# A nanobody against ferrous iron transport protein A

The surface covered by this nanobody is made largely of β-strands and adjoining loops, where exposed hydrophobic side chains lie among charged ones. It belongs to ferrous iron transport protein A from Bacteria candidate phyla. All structures and binding outcomes here were computed, and none was measured.

Target sequence: MKGWKRFQKILTKEPRLFFMEKRMKLTDLRQGEKAKVLSLFGGANFVCKVKNMGITEECFIEVLKNDGRGPLIIKQDGSKIVIGRMMASRIEVEKL

Starting nanobody: QVQLVESGGGLVQPGGSLRLSCAASRSVSSFLVTGWYRQAPGKERESVASHVLGQPARYADSVKGRFTISRDNAKNTVYLQMNSLKPEDTAVYYCTTVEDSAMRYSWGQGTQVTVSS

The predicted pose of the binder on its target:
């Protein structure tokens, strides 16, 4: 419990140190935003599945659809990829 | 389909300079991202320089201050100026691009750079 309150105190005391490094989850991108894939967070089965869809570290993507509830649609290497929200939440990106 | 042709590699002594060129089959002004990757024997491919249109160029820590990426719209060419070369820079260097409209990734066949006395 103490760590949570200390963490919140740090955020309010030095807000500019909290400013964005552009790293976020794929689910945080809005329609039309472009990003580079940084990391895939999961076990070997998850990583293999995501890579089989064409999503790998260092690739670039554009979000075509994200209404906050259903699956995302992204563009990657000339193709459209439909990705479930749970899976997309495990993909770290850098917004361009 | 963007075609990229790298040139300018070769053998150079430590401390020397090389400029790599990447001739593109389409206007380099239409590329969202241009970049250079390298792969040394027995190592994974690594990004050494990248340029997202409208943003400052970025560099791997190992090459900062020594390498400079640039674009020449008139010649339809991307460059990598490499100064103060070290044996550790020995690798095959690949030019890469990402087209804005398709998010399509393209790269060339690479050019060998060897830094040895």
């Amino acid at each position: 419990m103490k760590g949570w309150k200390r963490f919140q105190k740090i955020l309010t005391k030095e807000p500019r140190l909290f400013f964005m490094e552009k790293r976020m989850k794929l689910t945080d991108l809005r329609q039309g935003e472009k990003a580079k894939v940084l990391s895939l967070f999961g076990g070997a089965n998850f990583v293999c599945k995501v890579k089989n869809m064409g999503i790998t570290e260092e690739c670039f993507i554009e979000v075509l659809k994200n209404d906050g509830r259903g699956p995302l649609i992204i563009k990657q290497d000339g193709s459209k990829i439909v990705i479930g929200r749970m899976m997309a939440s495990r993909i770290e990106v850098e917004k361009l | 389909q963007v075609q990229l042709v790298e040139s300018g590699g070769g053998l150079v002594q430590p401390g020397g300079s090389l400029r790599l060129s990447c001739a593109a089959s389409r206007s380099v002004s239409s590329f969202l991202v241009t970049g250079w990757y390298r792969q040394a024997p027995g190592k994974e491919r690594e990004s050494v320089a990248s340029h997202v249109l409208g943003q400052p160029a970025r560099y791997a820590d190992s090459v900062k201050g020594r390498f400079t990426i640039s674009r020449d719209n008139a010649k339809n060419t991307v460059y990598l100026q490499m100064n103060s070369l070290k044996p550790e820079d020995t690798a095959v260097y690949y030019c890469t691009t990402v087209e804005d409209s398709a998010m399509r990734y393209s790269w060339g066949q690479g050019t060998q750079v060897t830094v040895s006395s």

Residues are numbered sequentially along each chain, without an antibody numbering scheme.

At the start, the binder's Val33, Val98 and Tyr105 rested on target Phe60, while Met103 lay against target Lys34, Phe60, Ile61, Glu62 and Lys75. Binder residues 101 to 105, in CDR3, formed backbone hydrogen bonds around target Lys75, Asp77 and Gly78. Salt bridges joined binder Asp100 to target Lys34 and binder Arg58 to target Glu94, and binder Val52 touched target Leu96.

Each candidate was made from the best design so far, called the reference, and compared with it.

## Val33Trp

Val33Trp, in CDR1, gave a poorer predicted binder. Valine had packed against target Phe60, but the candidate had no reliable pose, so it was unclear how the larger ring fitted among these neighbours.

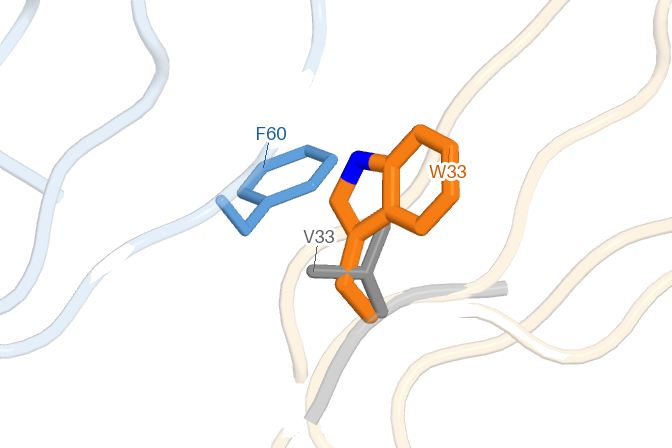
Val33Trp is overlaid on the earlier pose beside target Phe60, with the old side chain gray, the new one orange and target residues blue. In every panel, a dashed line is a polar contact in that particular model; the discussion ignores those that don't recur across predictions.

## Leu32Met, Ser101Lys and Tyr105Trp

Together, Leu32Met, Ser101Lys and Tyr105Trp were predicted to destabilize the complex. Leu32 had grazed target Lys34 and Leu96, Ser101 had hydrogen-bonded to target Lys75, and Tyr105 had contacted target Phe60 and Asp77. No dependable pose emerged to separate the effects.

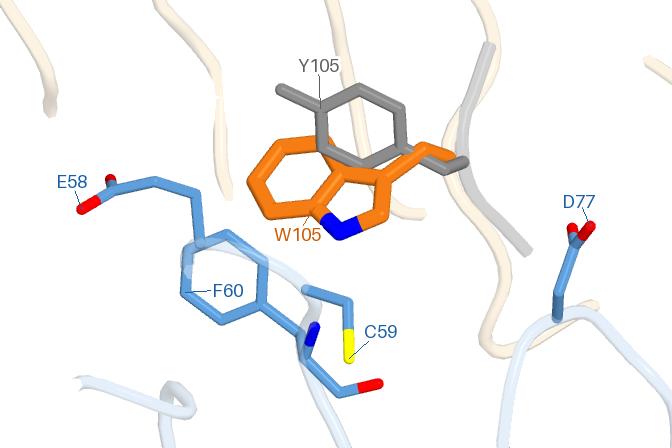
Tyr105Trp is laid onto the earlier pose near target Glu58, Phe60 and Asp77.

## Val33Trp and Ala102Thr

With Val33Trp and Ala102Thr, predicted affinity fell. Ala102 had shared a backbone hydrogen bond with target Gly78, and the new pose was too uncertain to show whether it survived. Adding threonine did not rescue the tryptophan.

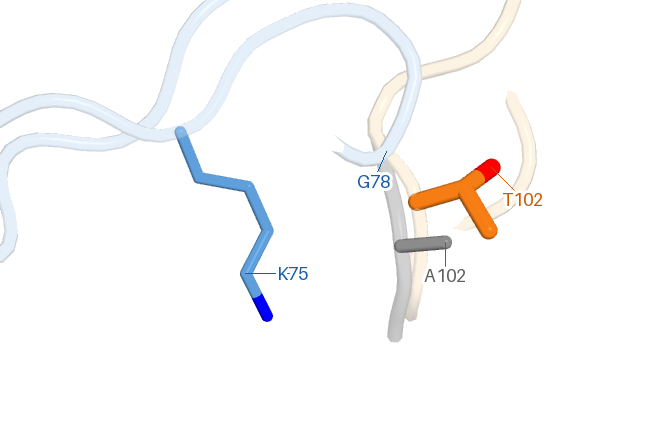
Ala102Thr is shown with target Lys75 and Gly78.

## Leu32Tyr and Tyr105Met

Leu32Tyr with Tyr105Met produced a far better predicted binder and became the reference. Tyr32 packed on target Lys34 and Leu96, which leucine had only brushed. Met105 kept the contact with target Phe60 but lost the backbone hydrogen bond to Asp77.

New hydrogen bonds linked framework Tyr37 to target Glu58 and binder Arg104 to the backbone of target Asp77. Flexible methionine may have let its neighbours settle, though this candidate alone could not apportion credit.

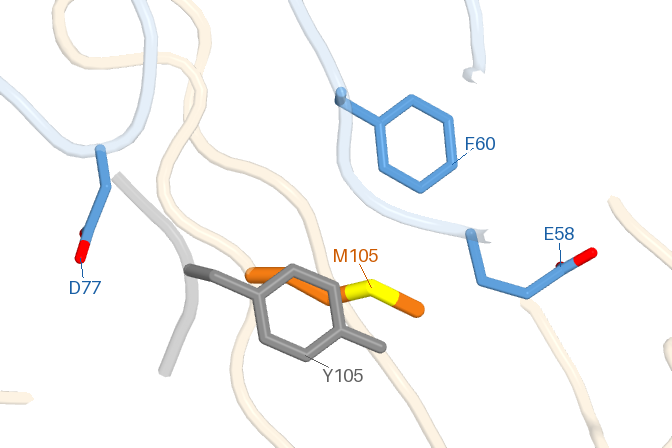
Tyr105Met is shown among target Glu58, Phe60 and Asp77.

## Arg58Ile and Ala102Lys

Arg58Ile and Ala102Lys were expected to hurt badly. Arg58, in CDR2, had lain against target Lys22 despite their like charges, and Ala102 had bonded backbone to backbone with target Asp77 and Gly78. Any relief of repulsion evidently did not compensate, and no credible pose remained.

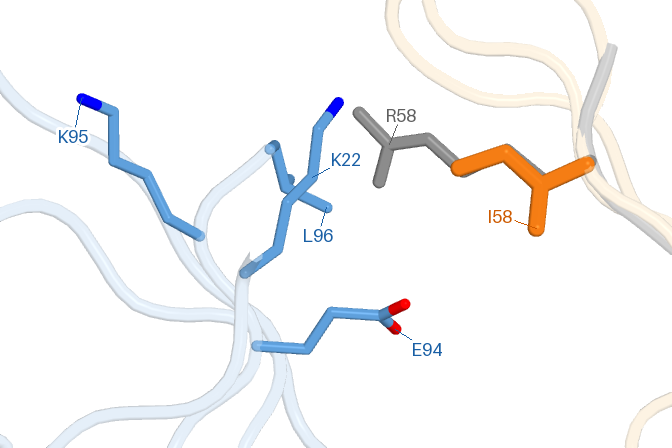
Arg58Ile is overlaid on the earlier pose near target Lys22, Glu94 and Leu96.

## Tyr32Leu

Predicted affinity rose with Tyr32Leu, and this reversion was carried forward. Leucine again only skimmed target Lys34 and Leu96. Binder Met103 gained packing on target Lys75, while binder Asp100 moved near the like charge of target Glu62.

The new reference differed from the start only by Tyr105Met, which therefore accounted for the earlier gain. Tyrosine's closer packing at 32 had brought no net benefit.

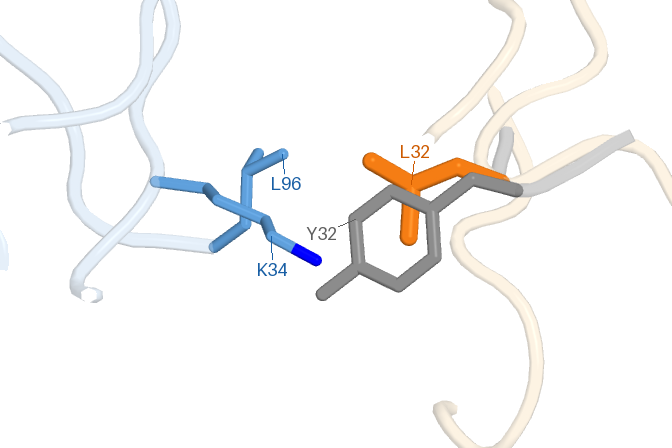
Tyr32Leu is shown beside target Lys34 and Leu96.

## Ser101Asp and Arg104Ser

The pair Ser101Asp and Arg104Ser lowered predicted affinity. Asp101 preserved the backbone hydrogen bond to target Lys75. Ser104 still touched and hydrogen-bonded to target Asp77, but could not replace arginine's salt bridge. Losing positive charge and adding negative charge near an aspartate plausibly explained the decline.

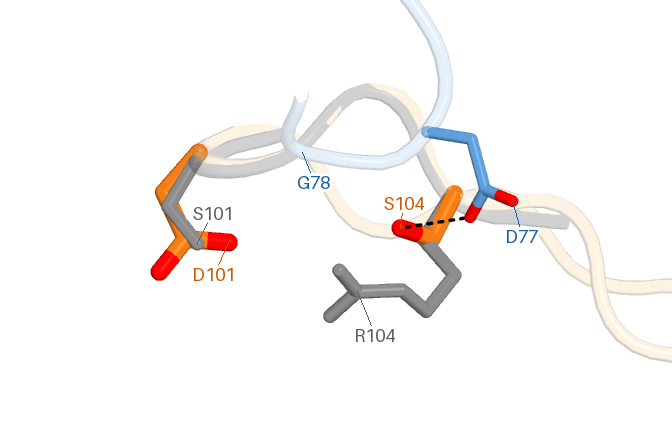
Arg104Ser and Ser101Asp are shown with target Asp77 and Gly78.

## Val98Ala and Ala102Ile

Val98Ala plus Ala102Ile made a much poorer predicted binder, with no trustworthy pose. Alanine offered less surface to target Phe60, and isoleucine added a branched side chain where the binder backbone met target Asp77 and Gly78. Either could have been responsible.

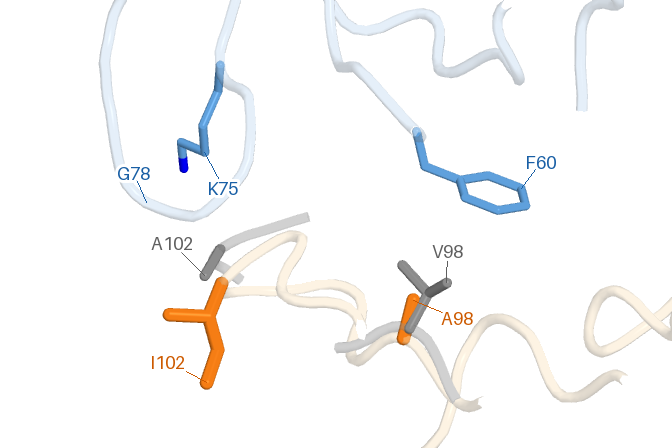
Ala102Ile and Val98Ala are laid onto the earlier pose with target Phe60, Lys75 and Gly78.

## Thr34Val and Ala102Pro

Thr34Val and Ala102Pro were predicted to destabilize the complex severely, and the pose was unresolved. Binder Thr34 had made no consistent target contact. Proline was the likelier cause, since it lacks an amide hydrogen and constrains a backbone that had paired with target Asp77 and Gly78.

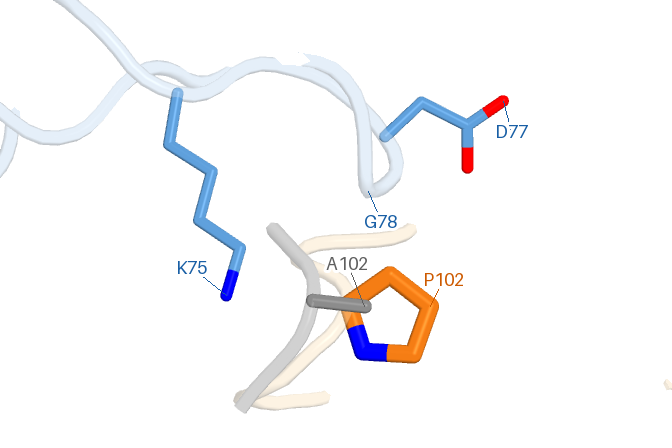
Ala102Pro is shown near target Lys75, Asp77 and Gly78.

## Arg58Lys and Val98Thr

Combining Arg58Lys with Val98Thr was expected to hurt. Lys58 retained the salt bridge to target Glu94 and stayed near the positive charge of target Lys22, but no longer packed against it. Thr98 still met target Phe60, although a hydroxyl probably suited that ring less than valine's methyl group.

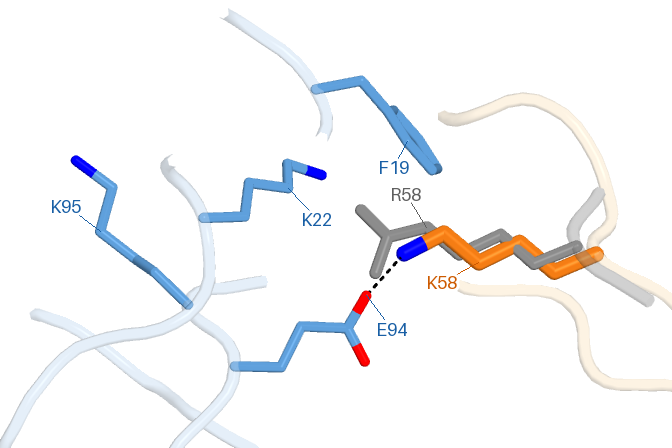
Arg58Lys is shown among target Phe19, Lys22 and Glu94.

## Asp100Pro, Ser101Tyr and Ala102Asn

After Asp100Pro, Ser101Tyr and Ala102Asn, predicted affinity dropped sharply. Proline removed the charge that had paired with target Lys34, and the other mutations altered the stretch bonded to target Lys75, Asp77 and Gly78. The binder could not be placed with confidence, so the cause stayed open.

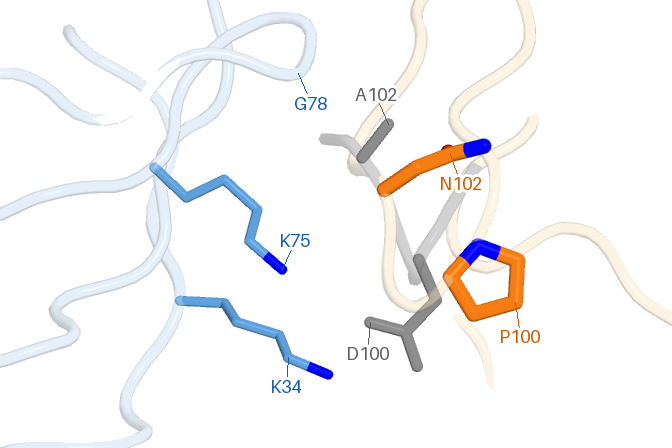
Ala102Asn and Asp100Pro are overlaid on the earlier pose with target Lys34, Lys75 and Gly78.

## Val33Trp, Ala102Thr and Met105Lys

Val33Trp, Ala102Thr and Met105Lys were together predicted to stabilize the complex, and all three entered the reference. Trp33 packed on target Phe60. Thr102 kept the backbone bonds to target Asp77 and Gly78 and added packing on Gly78. Lys105 left target Phe60 and hydrogen-bonded to the backbone of target Glu58.

Elsewhere, binder Leu32 settled onto target Lys34, and Asp100 drew away from target Glu62. Tyr37 lost its packing on target Glu58, and Met103 its backbone bond to target Asp77.

The same tryptophan and threonine had fared poorly alongside Tyr105, so their fate depended on position 105. Perhaps the tyrosine ring had left too little room around target Phe60.

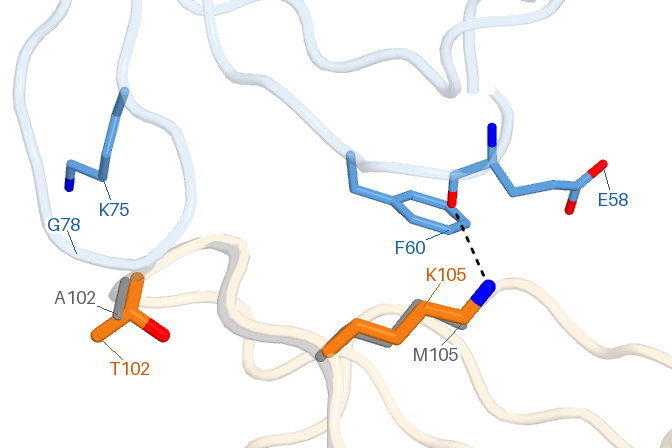
Ala102Thr and Met105Lys are shown with target Glu58, Phe60, Lys75 and Gly78.

## Leu32Gln and Arg104Asn

Leu32Gln with Arg104Asn yielded a far poorer predicted binder. Gln32 lost target Lys34 and scarcely reached Leu96. Asn104 still lay against target Asp77, but without the salt bridge or the bond to its backbone. New packing of binder Lys105 on target Phe60 did not offset these losses.

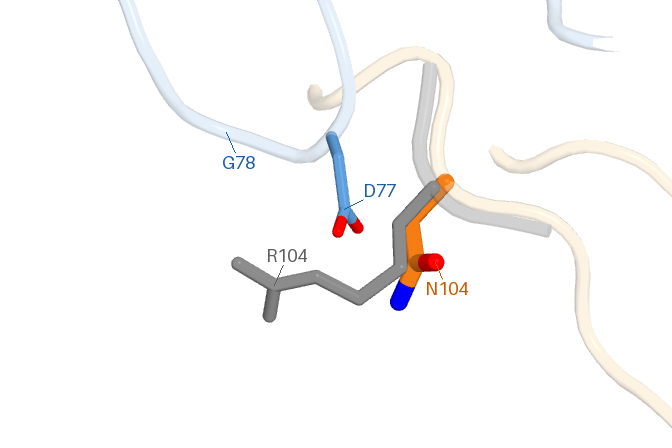
Arg104Asn is shown beside target Asp77 and Gly78.

## Trp33Glu

Trp33Glu left predicted affinity essentially unchanged, and the reference kept tryptophan. Glutamate also packed on target Phe60, presumably through its methylene groups. This suggested that an aromatic ring at 33 was not essential.

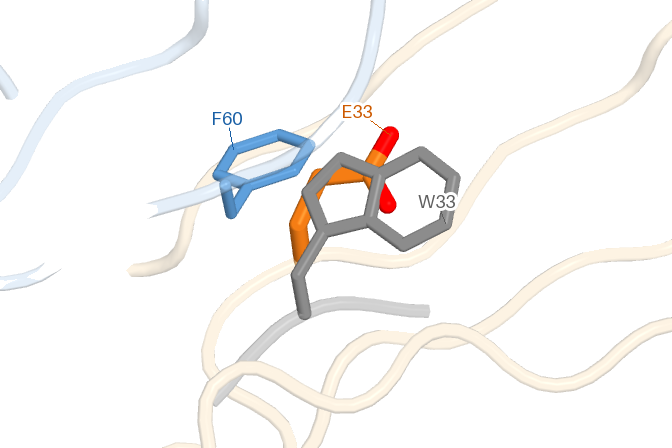
Trp33Glu is shown against target Phe60.

## Leu32Tyr, Val98Phe and Met103Val

Leu32Tyr, Val98Phe and Met103Val were expected to do considerable harm, and gave no reliable pose. Short, branched valine probably could not span target Lys34, Phe60, Ile61, Glu62 and Lys75 as methionine had. Phe98 may also have crowded target Phe60, and tyrosine at 32 had already trailed leucine.

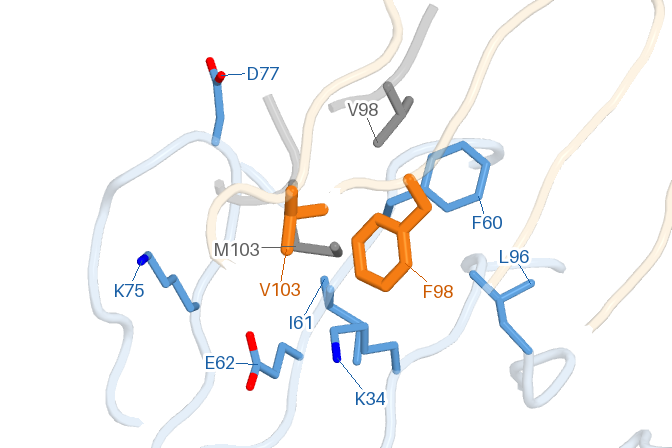
Met103Val and Val98Phe are shown with target residues including Lys34, Phe60, Ile61, Glu62 and Lys75.

## Ser101Tyr and Thr102Phe

Predicted affinity declined with Ser101Tyr and Thr102Phe. The backbone bonds to target Lys75, Asp77 and Gly78 persisted, Phe102 packed on Gly78, and binder Met103 regained its backbone bond to Asp77. These contacts did not explain the loss.

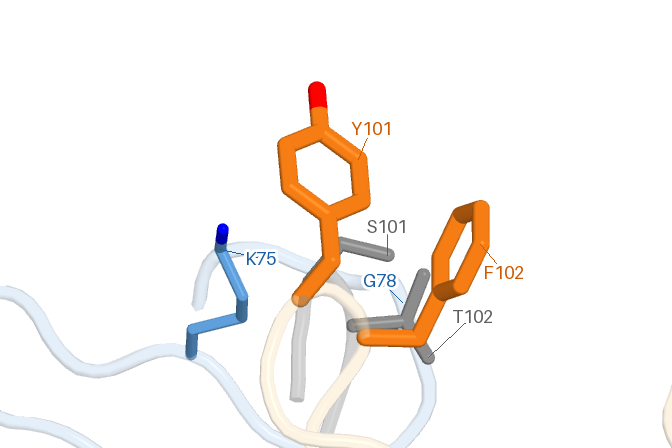
Thr102Phe and Ser101Tyr are shown near target Lys75 and Gly78.

## Ser101Asn and Met103Pro

Ser101Asn and Met103Pro were predicted to destabilize the complex greatly, leaving the pose undetermined. Ser101 had bonded to target Lys75 through backbone, a contact that other side chains had preserved. Suspicion therefore fell on proline, which removed methionine's long reach across the target strands and restricted the loop.

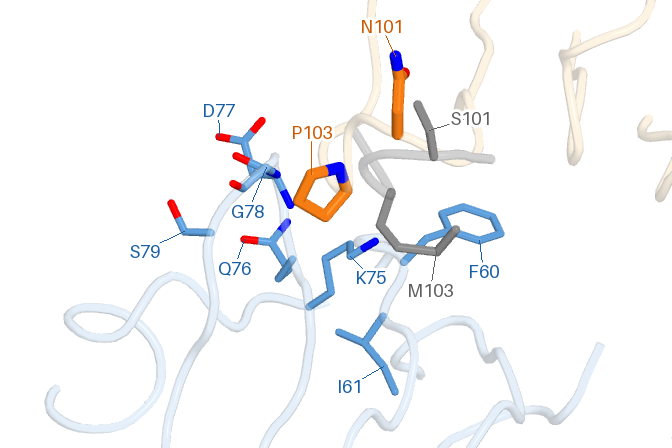
Met103Pro and Ser101Asn are laid onto the earlier pose near target Phe60, Ile61, Lys75 and Asp77.

## Arg104Tyr

Arg104Tyr alone caused a steep fall in predicted affinity. Tyrosine packed on target Asp77 but made neither the salt bridge nor the hydrogen bond to its backbone, and binder Thr102 lost its packing on target Gly78. Bulk apparently could not stand in for arginine's charged, hydrogen-donating tip.

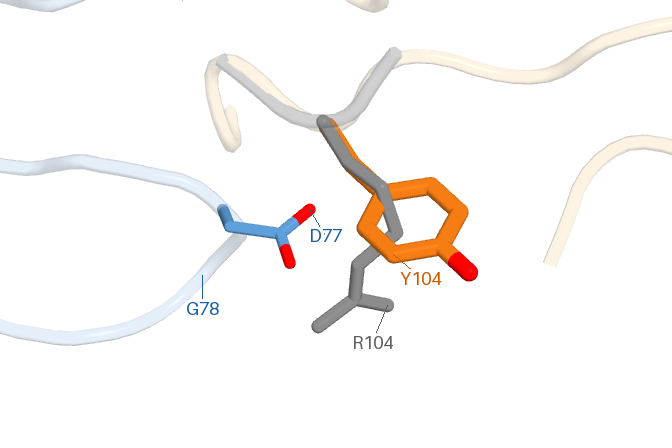
Arg104Tyr is shown beside target Asp77 and Gly78.

## Arg104Leu

Arg104Leu gave a poorer predicted binder. Leucine likewise kept only the packing on target Asp77. Binder Thr102 lost its backbone bond to that residue and its packing on target Gly78, Tyr37 lost its hydrogen bond to target Glu58, and Arg58 approached the like charge of target Lys36. Binder Met103 gained packing on target Gln76 and a backbone bond to Asp77, which seemingly could not make up for the missing salt bridge.

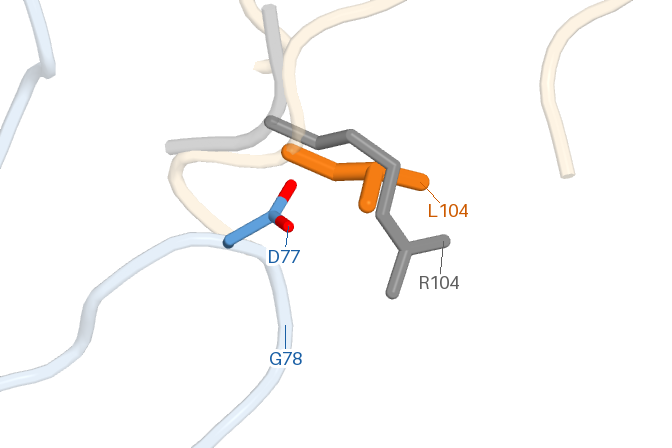
Arg104Leu is shown with target Asp77 and Gly78.

## The final design

The best design was the reference established by Val33Trp, Ala102Thr and Met105Lys. It differed from the start by Val33Trp, Ala102Thr and Tyr105Lys, and was a far better predicted binder with a confidently modelled interface.

Final nanobody: QVQLVESGGGLVQPGGSLRLSCAASRSVSSFLWTGWYRQAPGKERESVASHVLGQPARYADSVKGRFTISRDNAKNTVYLQMNSLKPEDTAVYYCTTVEDSTMRKSWGQGTQVTVSS

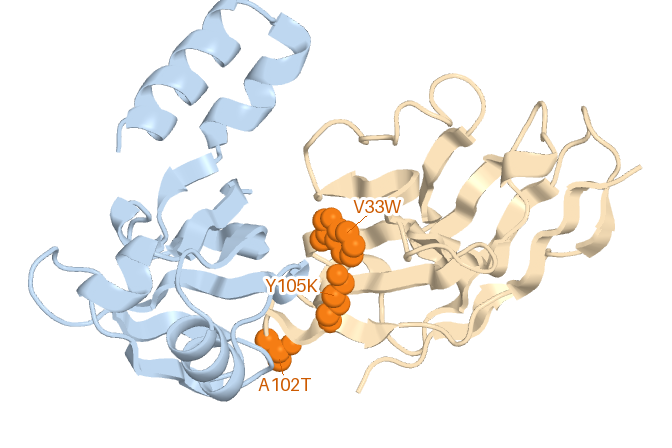
The final complex is shown with the target pale blue, the binder pale orange and side chains that differ from the start as orange spheres.

## What this target wants from a binder

The predictions favored hydrophobic cover for target Phe60 and its neighbours, from a long, flexible Met103 and a compact Val98, although neither was mutated alone. Binder position 33 accepted tryptophan or glutamate once lysine occupied 105. At 105, methionine clearly outperformed tyrosine, and lysine served in the best combination. Leucine was preferred to tyrosine at 32, beside target Lys34 and Leu96.

Among the polar contacts, binder Arg104 opposite target Asp77 had the firmest support, since every candidate replacing it lost predicted affinity. The best design also paired binder Asp100 with target Lys34, Arg58 with target Glu94, and Tyr37 and Lys105 with target Glu58. Small residues, serine at 101 and alanine or threonine at 102, accompanied the favored backbone bonding along target Lys75, Asp77 and Gly78.

The predictions argued against uncharged residues at 104 and aromatic ones at 105. With less certainty, because these mutations came in combinations, they also disfavored bulky residues at 101 and 102 and proline at 100, 102 or 103.